# Designing a minibinder against holo-ACP synthase

An arginine projects from a helix of holo-ACP synthase from Bacillaceae, where it meets both a loop and the third helix of an 82-residue minibinder. Every structure described here, like every gain, loss or tie, is a computed estimate rather than a measurement.

Target sequence: MAIGLGIDLVEIDRIEVLLERTSGKVLEKVLHPQELELYDQLEQSKRKTEWFAGRLAVKEAIKKAIGSGIQNKLRLIDIIITNDSFGKPIATFSNHIKTIYEEYQIEISITHSEKSVAAIAIQYPAKTVHDHIS

Starting binder: DEREEKRREIAIRVFAELFDRRNGVDLTNRDEPDELKDEFIKELIEKKGFSKEEAEDVWDDIYIFVMFNGNRLDEEAFLAFQ

That arginine is target R21. Each design below makes two swaps in the template, meaning the best binder so far, and these carry forward only if the design improves on it.

1. The swaps are D to E at position 31, a loop site grazing target R21, and I to V at position 64, where helix 3 rests against target T22, K25, V26 and K29. The predicted effect is to reduce binding. No reliable pose emerges, but valine may be too short to fill the isoleucine's place.

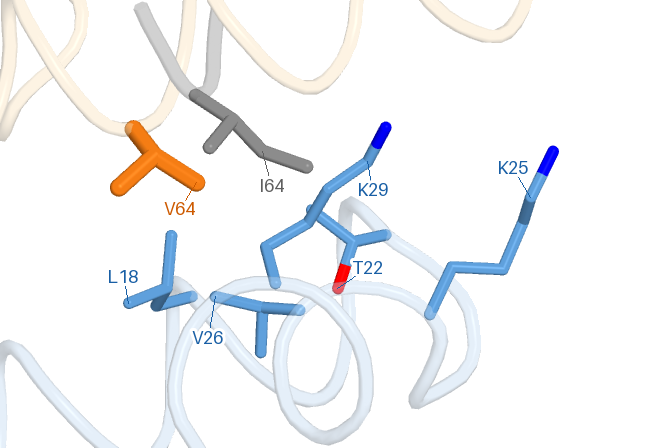
I to V at position 64 near target T22, K25, V26 and K29, with the old side chain gray, the new orange and target residues blue. Dashes in these pictures mark polar contacts in a single prediction; the discussion ignores those that don't recur across predictions.

2. I to Y at position 64 alters the same contact, while M to W at position 67 replaces a residue lying against target L18. The binding outlook is likely negative. The binder's placement becomes uncertain, perhaps because two bulky rings crowd the interface.

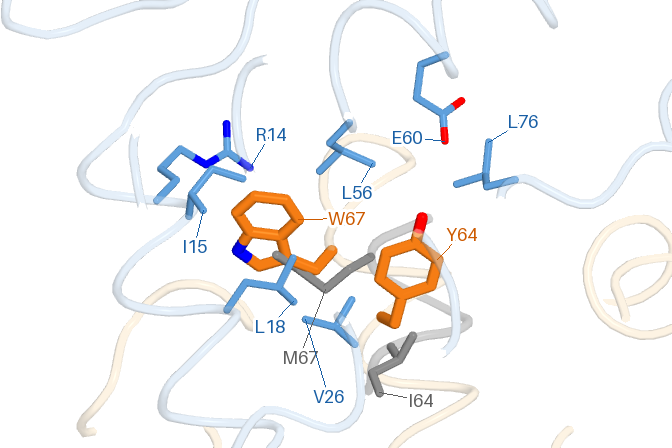
I to Y at position 64 and M to W at position 67, near target L18, V26 and L56.

3. M to Y at position 67 comes with F to L at position 68, where the old helix 3 residues touch target L18 and V30, respectively. This design is expected to surpass the template and replaces it. Y67 keeps target L18 and hydrogen-bonds to the target's R14 backbone, L68 meets target L56, and binder D60 settles against target K25. Tyrosine's hydroxyl plausibly helps, although neither swap is tested alone.

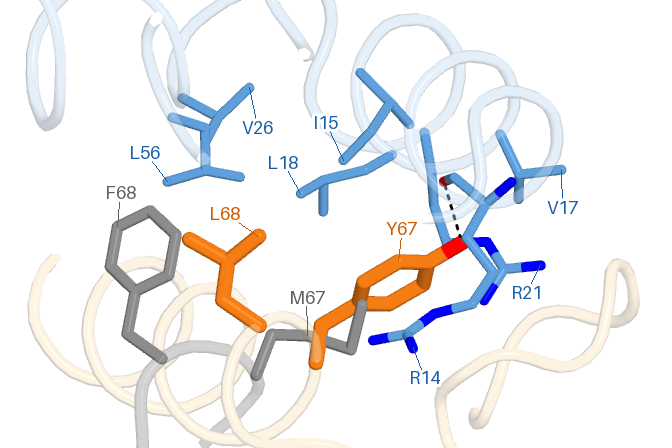
M to Y at position 67 and F to L at position 68, near target R14, L18 and L56.

4. Two loop residues change: T to F at position 28, which skims target R14 and V17, and F to W at position 81, which skims target R75 and L76. Predicted affinity stays at baseline, so neither is kept. F28 leans on target R14, while W81 finds no lasting partner, suggesting little net burial of surface.

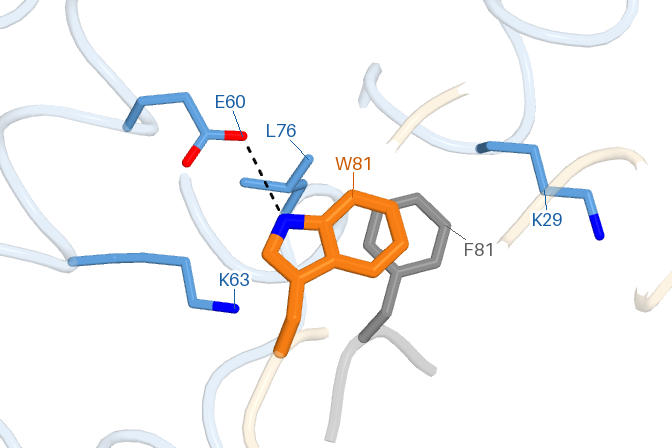
F to W at position 81, near target K29 and L76.

5. D to E at position 57 and D to E at position 60 lengthen two helix 3 acids, both salt-bridged to target K25. This does essentially nothing to modelled binding. E57 only brushes the lysine and E60 lies against it without a bridge, so these charge pairs may contribute little here.

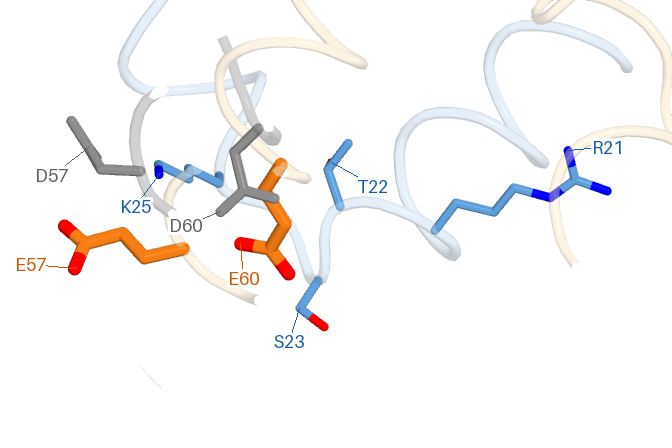
D to E at positions 57 and 60, near target T22 and K25.

6. R to Q at position 30 replaces a loop residue that salt-bridges target E20 and makes a backbone hydrogen bond to target R21. Y to W at position 63 enlarges a helix 3 ring lying on target L18, R21 and T22. The outlook for binding is likely unfavorable. Without a dependable pose, lost charge and added bulk are both possible causes.

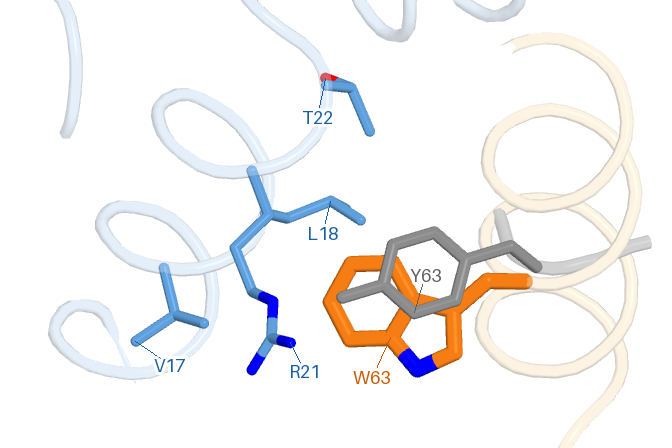
Y to W at position 63, near target L18, R21 and T22.

7. I to N at position 64 changes the contact with target T22, K25, V26 and K29, and Y to D at position 67 changes that with target R14 and L18. The design is expected to fall far short of the template. It has no convincing pose, probably because small polar groups cover nonpolar surface poorly.

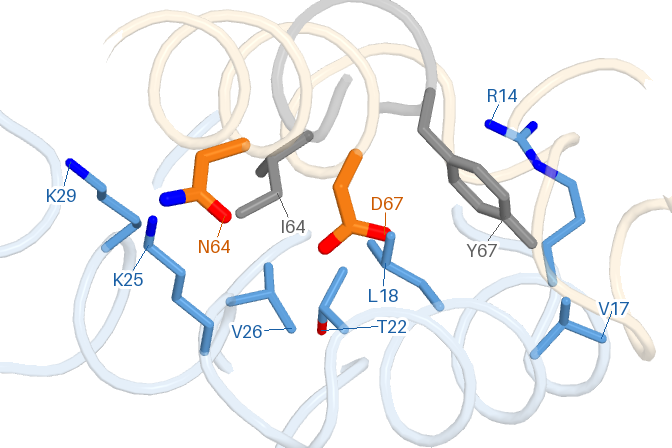
I to N at position 64 and Y to D at position 67, overlaid on the template's pose near target R14, L18 and V26.

8. I to K at position 64, beside target V26, K25 and K29, accompanies L to F at position 68, which touches target L56. Computed affinity drops sharply, and no trustworthy pose remains. Since the starting binder accommodates F68, suspicion falls on burying a positive charge beside two target lysines.

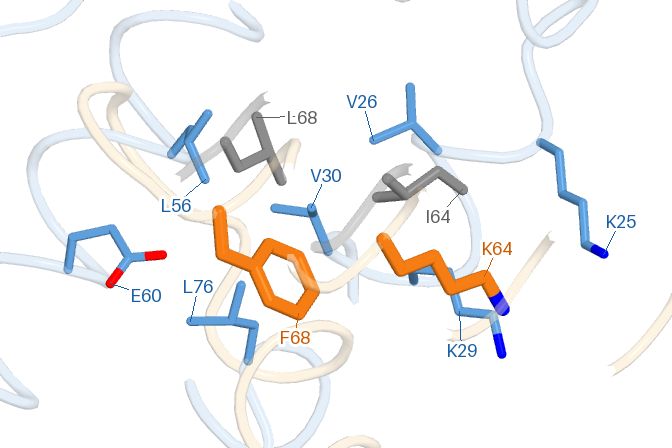
I to K at position 64 and L to F at position 68, overlaid on the template's pose near target K25, K29 and L56.

9. R to W at position 30 and D to L at position 61, on helix 3, replace the salt-bridge partners of target E20 and K29, respectively. Predicted binding is essentially unchanged, and the template stands. W30 covers target V17 and retains the backbone bond to target R21. L61 and binder F81 contact target K29, and binder L68 reaches target V30. Nonpolar contact apparently offsets the lost bridges.

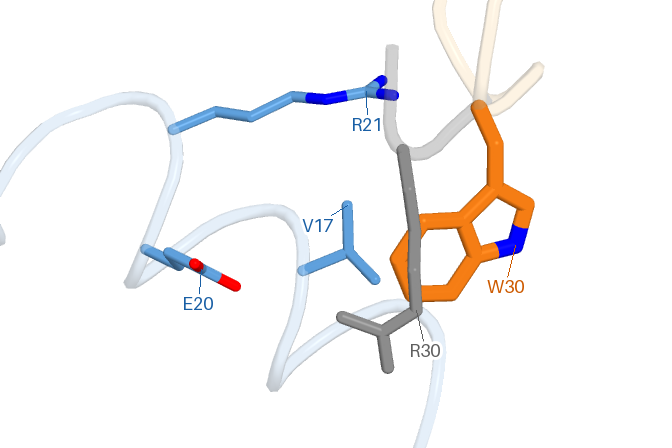
R to W at position 30, near target V17, E20 and R21.

10. D to S at position 60 removes an acid paired with target K25, and F to W at position 81 enlarges the ring grazing target R75 and L76. The binding outlook is likely positive, and this becomes the template. S60 scarcely reaches target K25, while W81 lies against target K29. Binder R30 gains a bridge to target D13, and binder D57 a backbone hydrogen bond to target K25. Tryptophan may suit the lysine's hydrocarbon stem, but design 4 suggests that this depends on context.

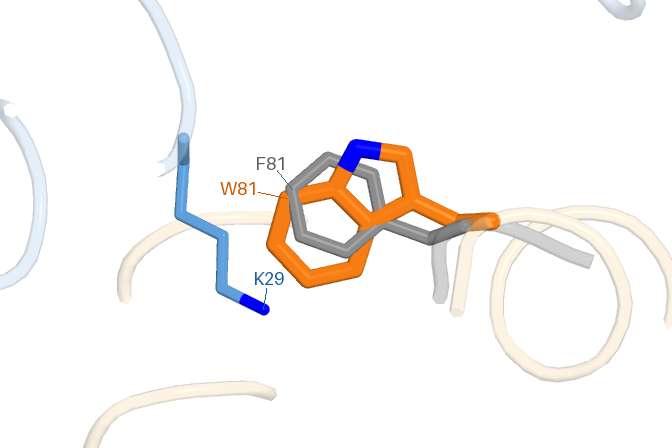
F to W at position 81 beside target K29, with the old binder overlaid on the new pose.

11. D to E at position 57 lengthens an acid bonded to target K25, and L to K at position 68 replaces the partner of target L56. The design is expected to trail the template badly, and its placement is unresolved. Because design 5 tolerates E57, a charge against nonpolar surface is the likelier cause.

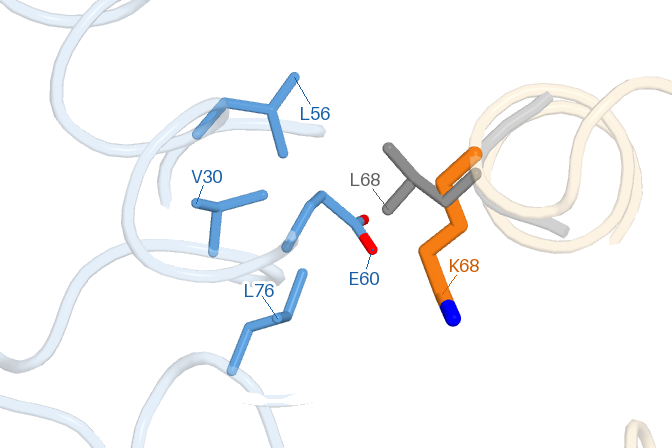
L to K at position 68, overlaid on the template's pose near target V30, L56 and L76.

12. R to L at position 30 replaces a partner of target D13, V17 and R21. Y to L at position 63 removes a ring that hydrogen-bonds to target R21 and touches target T22. Together they lower predicted affinity. L30 loses the salt bridge and L63 contacts only target L18, losses that seem to outweigh binder Y67's new contact with target R14.

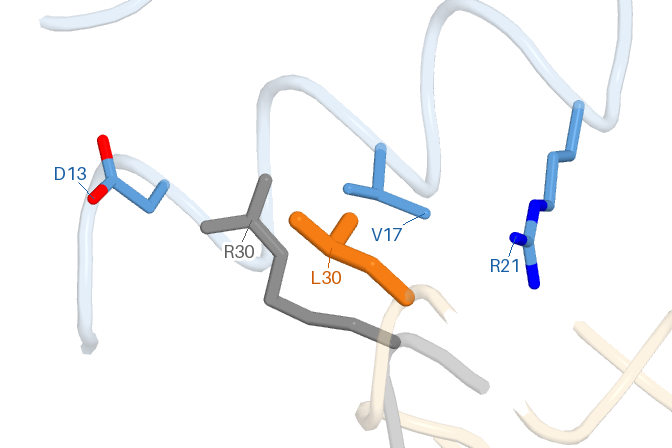
R to L at position 30, near target D13, V17 and R21.

13. L to I at position 27 alters a loop residue brushing target R21, and D to N at position 61 neutralizes an acid bridging target K25 and K29. The modelled effect is weaker binding. Binder I27 and E32 gain backbone bonds to target R21, and binder R30 adds bonds to target D13 and E16. However, N61 hardly reaches target K29, and unlike leucine in design 9, it seems to offer little in exchange for the charge.

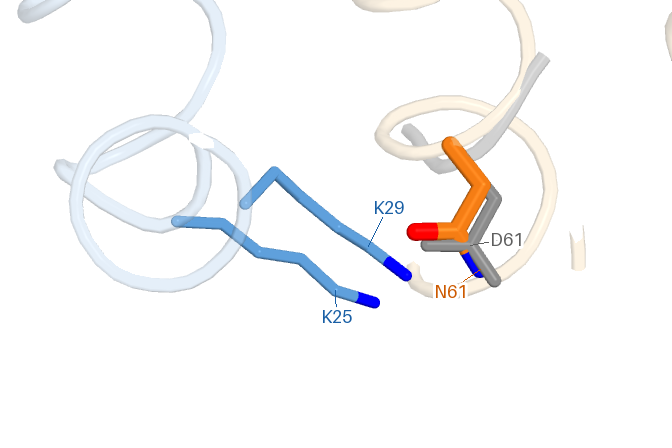
D to N at position 61, near target K25 and K29.

14. A to K at position 16, a helix 1 site with no stable target contact, joins T to F at position 28, where threonine now hydrogen-bonds to target R14. The predicted outlook is strongly positive, and both swaps enter the template. K16 still has no partner, and F28 only skims target R14, V17 and L18. Elsewhere, binder D26 and R30 gain bridges to target R14 and E16, respectively. A backbone bond to target R21 passes from binder N29 to L27, and binder L68 leaves target L56. A loop rearrangement may explain the gain, but neither swap can be credited alone.

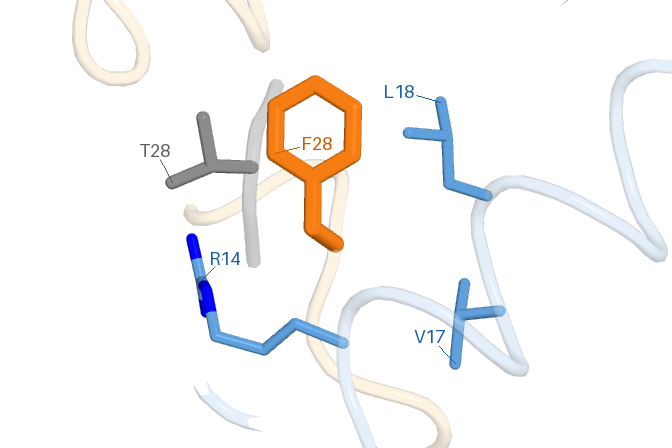
T to F at position 28, near target R14, V17 and L18.

15. P to A at position 33, in the loop, and K to A at position 37, on helix 2, change residues without persistent target contacts. The design is expected to fall far below the template. A33 grazes target R21, A37 stays clear, and binder F28 and Y67 engage target R14. The bonds gained in design 14 disappear, so proline's rigidity may help shape the loop.

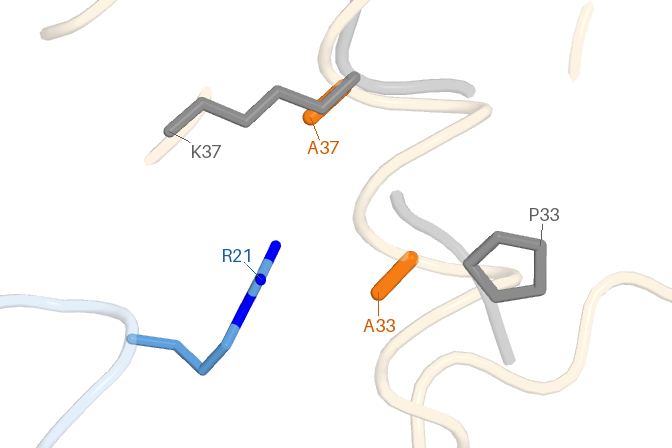
P to A at position 33 and K to A at position 37, with target R21 and the old binder overlaid on the new pose.

16. P to A at position 33 recurs with Y to F at position 63, removing the hydroxyl from the ring on target L18, R21 and T22. Computed affinity falls steeply. F63 keeps those contacts and A33 brushes target R21. The loop's bridges to target R14 and E16 vanish, and binder R30 leaves target V17 and nears the like-charged target R21. An altered loop is again a plausible cause.

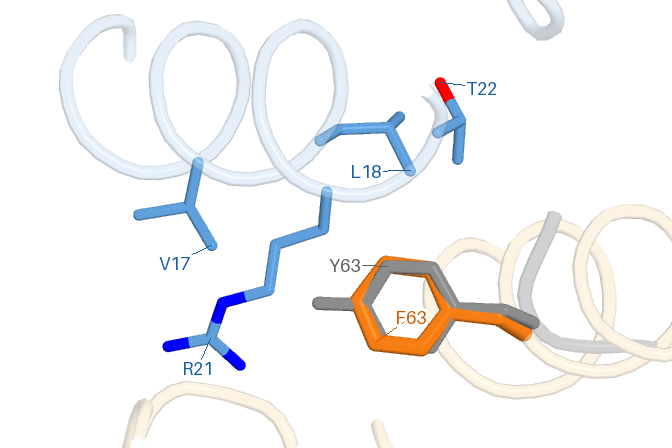
Y to F at position 63, near target L18, R21 and T22.

17. F to Y at position 15, on helix 1 without steady target contact, accompanies Y to F at position 63, over target L18, R21 and T22. Predicted binding is greatly reduced. Y15 finds no partner, F63 retains its contacts, and binder F28 and Y67 meet target R14. Binder D26 loses its bridge to target R14, while binder D57 and I64 lose their hold on target K25. The missing hydroxyl is common to this design and design 16, but the ring's own contacts do not explain the loss.

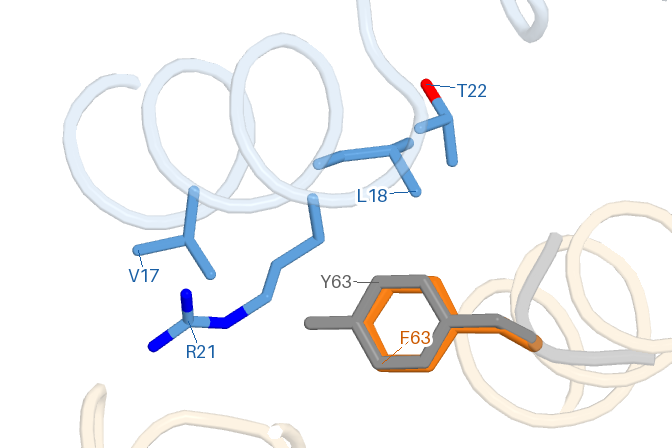
Y to F at position 63, with target V17, L18, R21 and T22.

Design 14 is the best overall, with a confidently modelled interface and predicted binding far better than the starting binder's. It carries K16, F28, S60, Y67, L68 and W81.

Final binder: DEREEKRREIAIRVFKELFDRRNGVDLFNRDEPDELKDEFIKELIEKKGFSKEEAEDVWSDIYIFVYLNGNRLDEEAFLAWQ

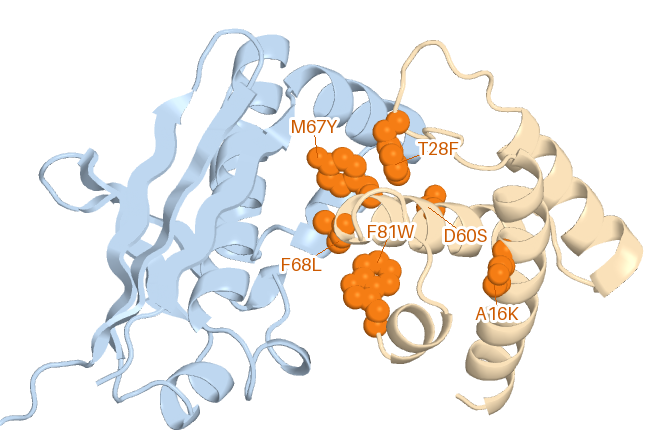
The final complex, with the target pale blue, the binder pale orange and side chains that differ from the start as orange spheres.

The predictions favor a largely nonpolar face on binder helix 3: Y63 over target L18, R21 and T22, I64 against target V26 and its neighbors, Y67 on target I15, L18 and L56, and L68 at target L76. Around this core, binder acids D57 and D61 pair with target K25 and K29, and binder W81 covers the latter. They also favor a loop that keeps P33, offers its backbone to target R21, and pairs binder D26 with target R14 and binder R30 with target E16 and E20. Although paired swaps leave individual blame uncertain, the predictions argue against resizing position 64, placing charged or small polar residues at 64, 67 or 68, and replacing Y63 or P33.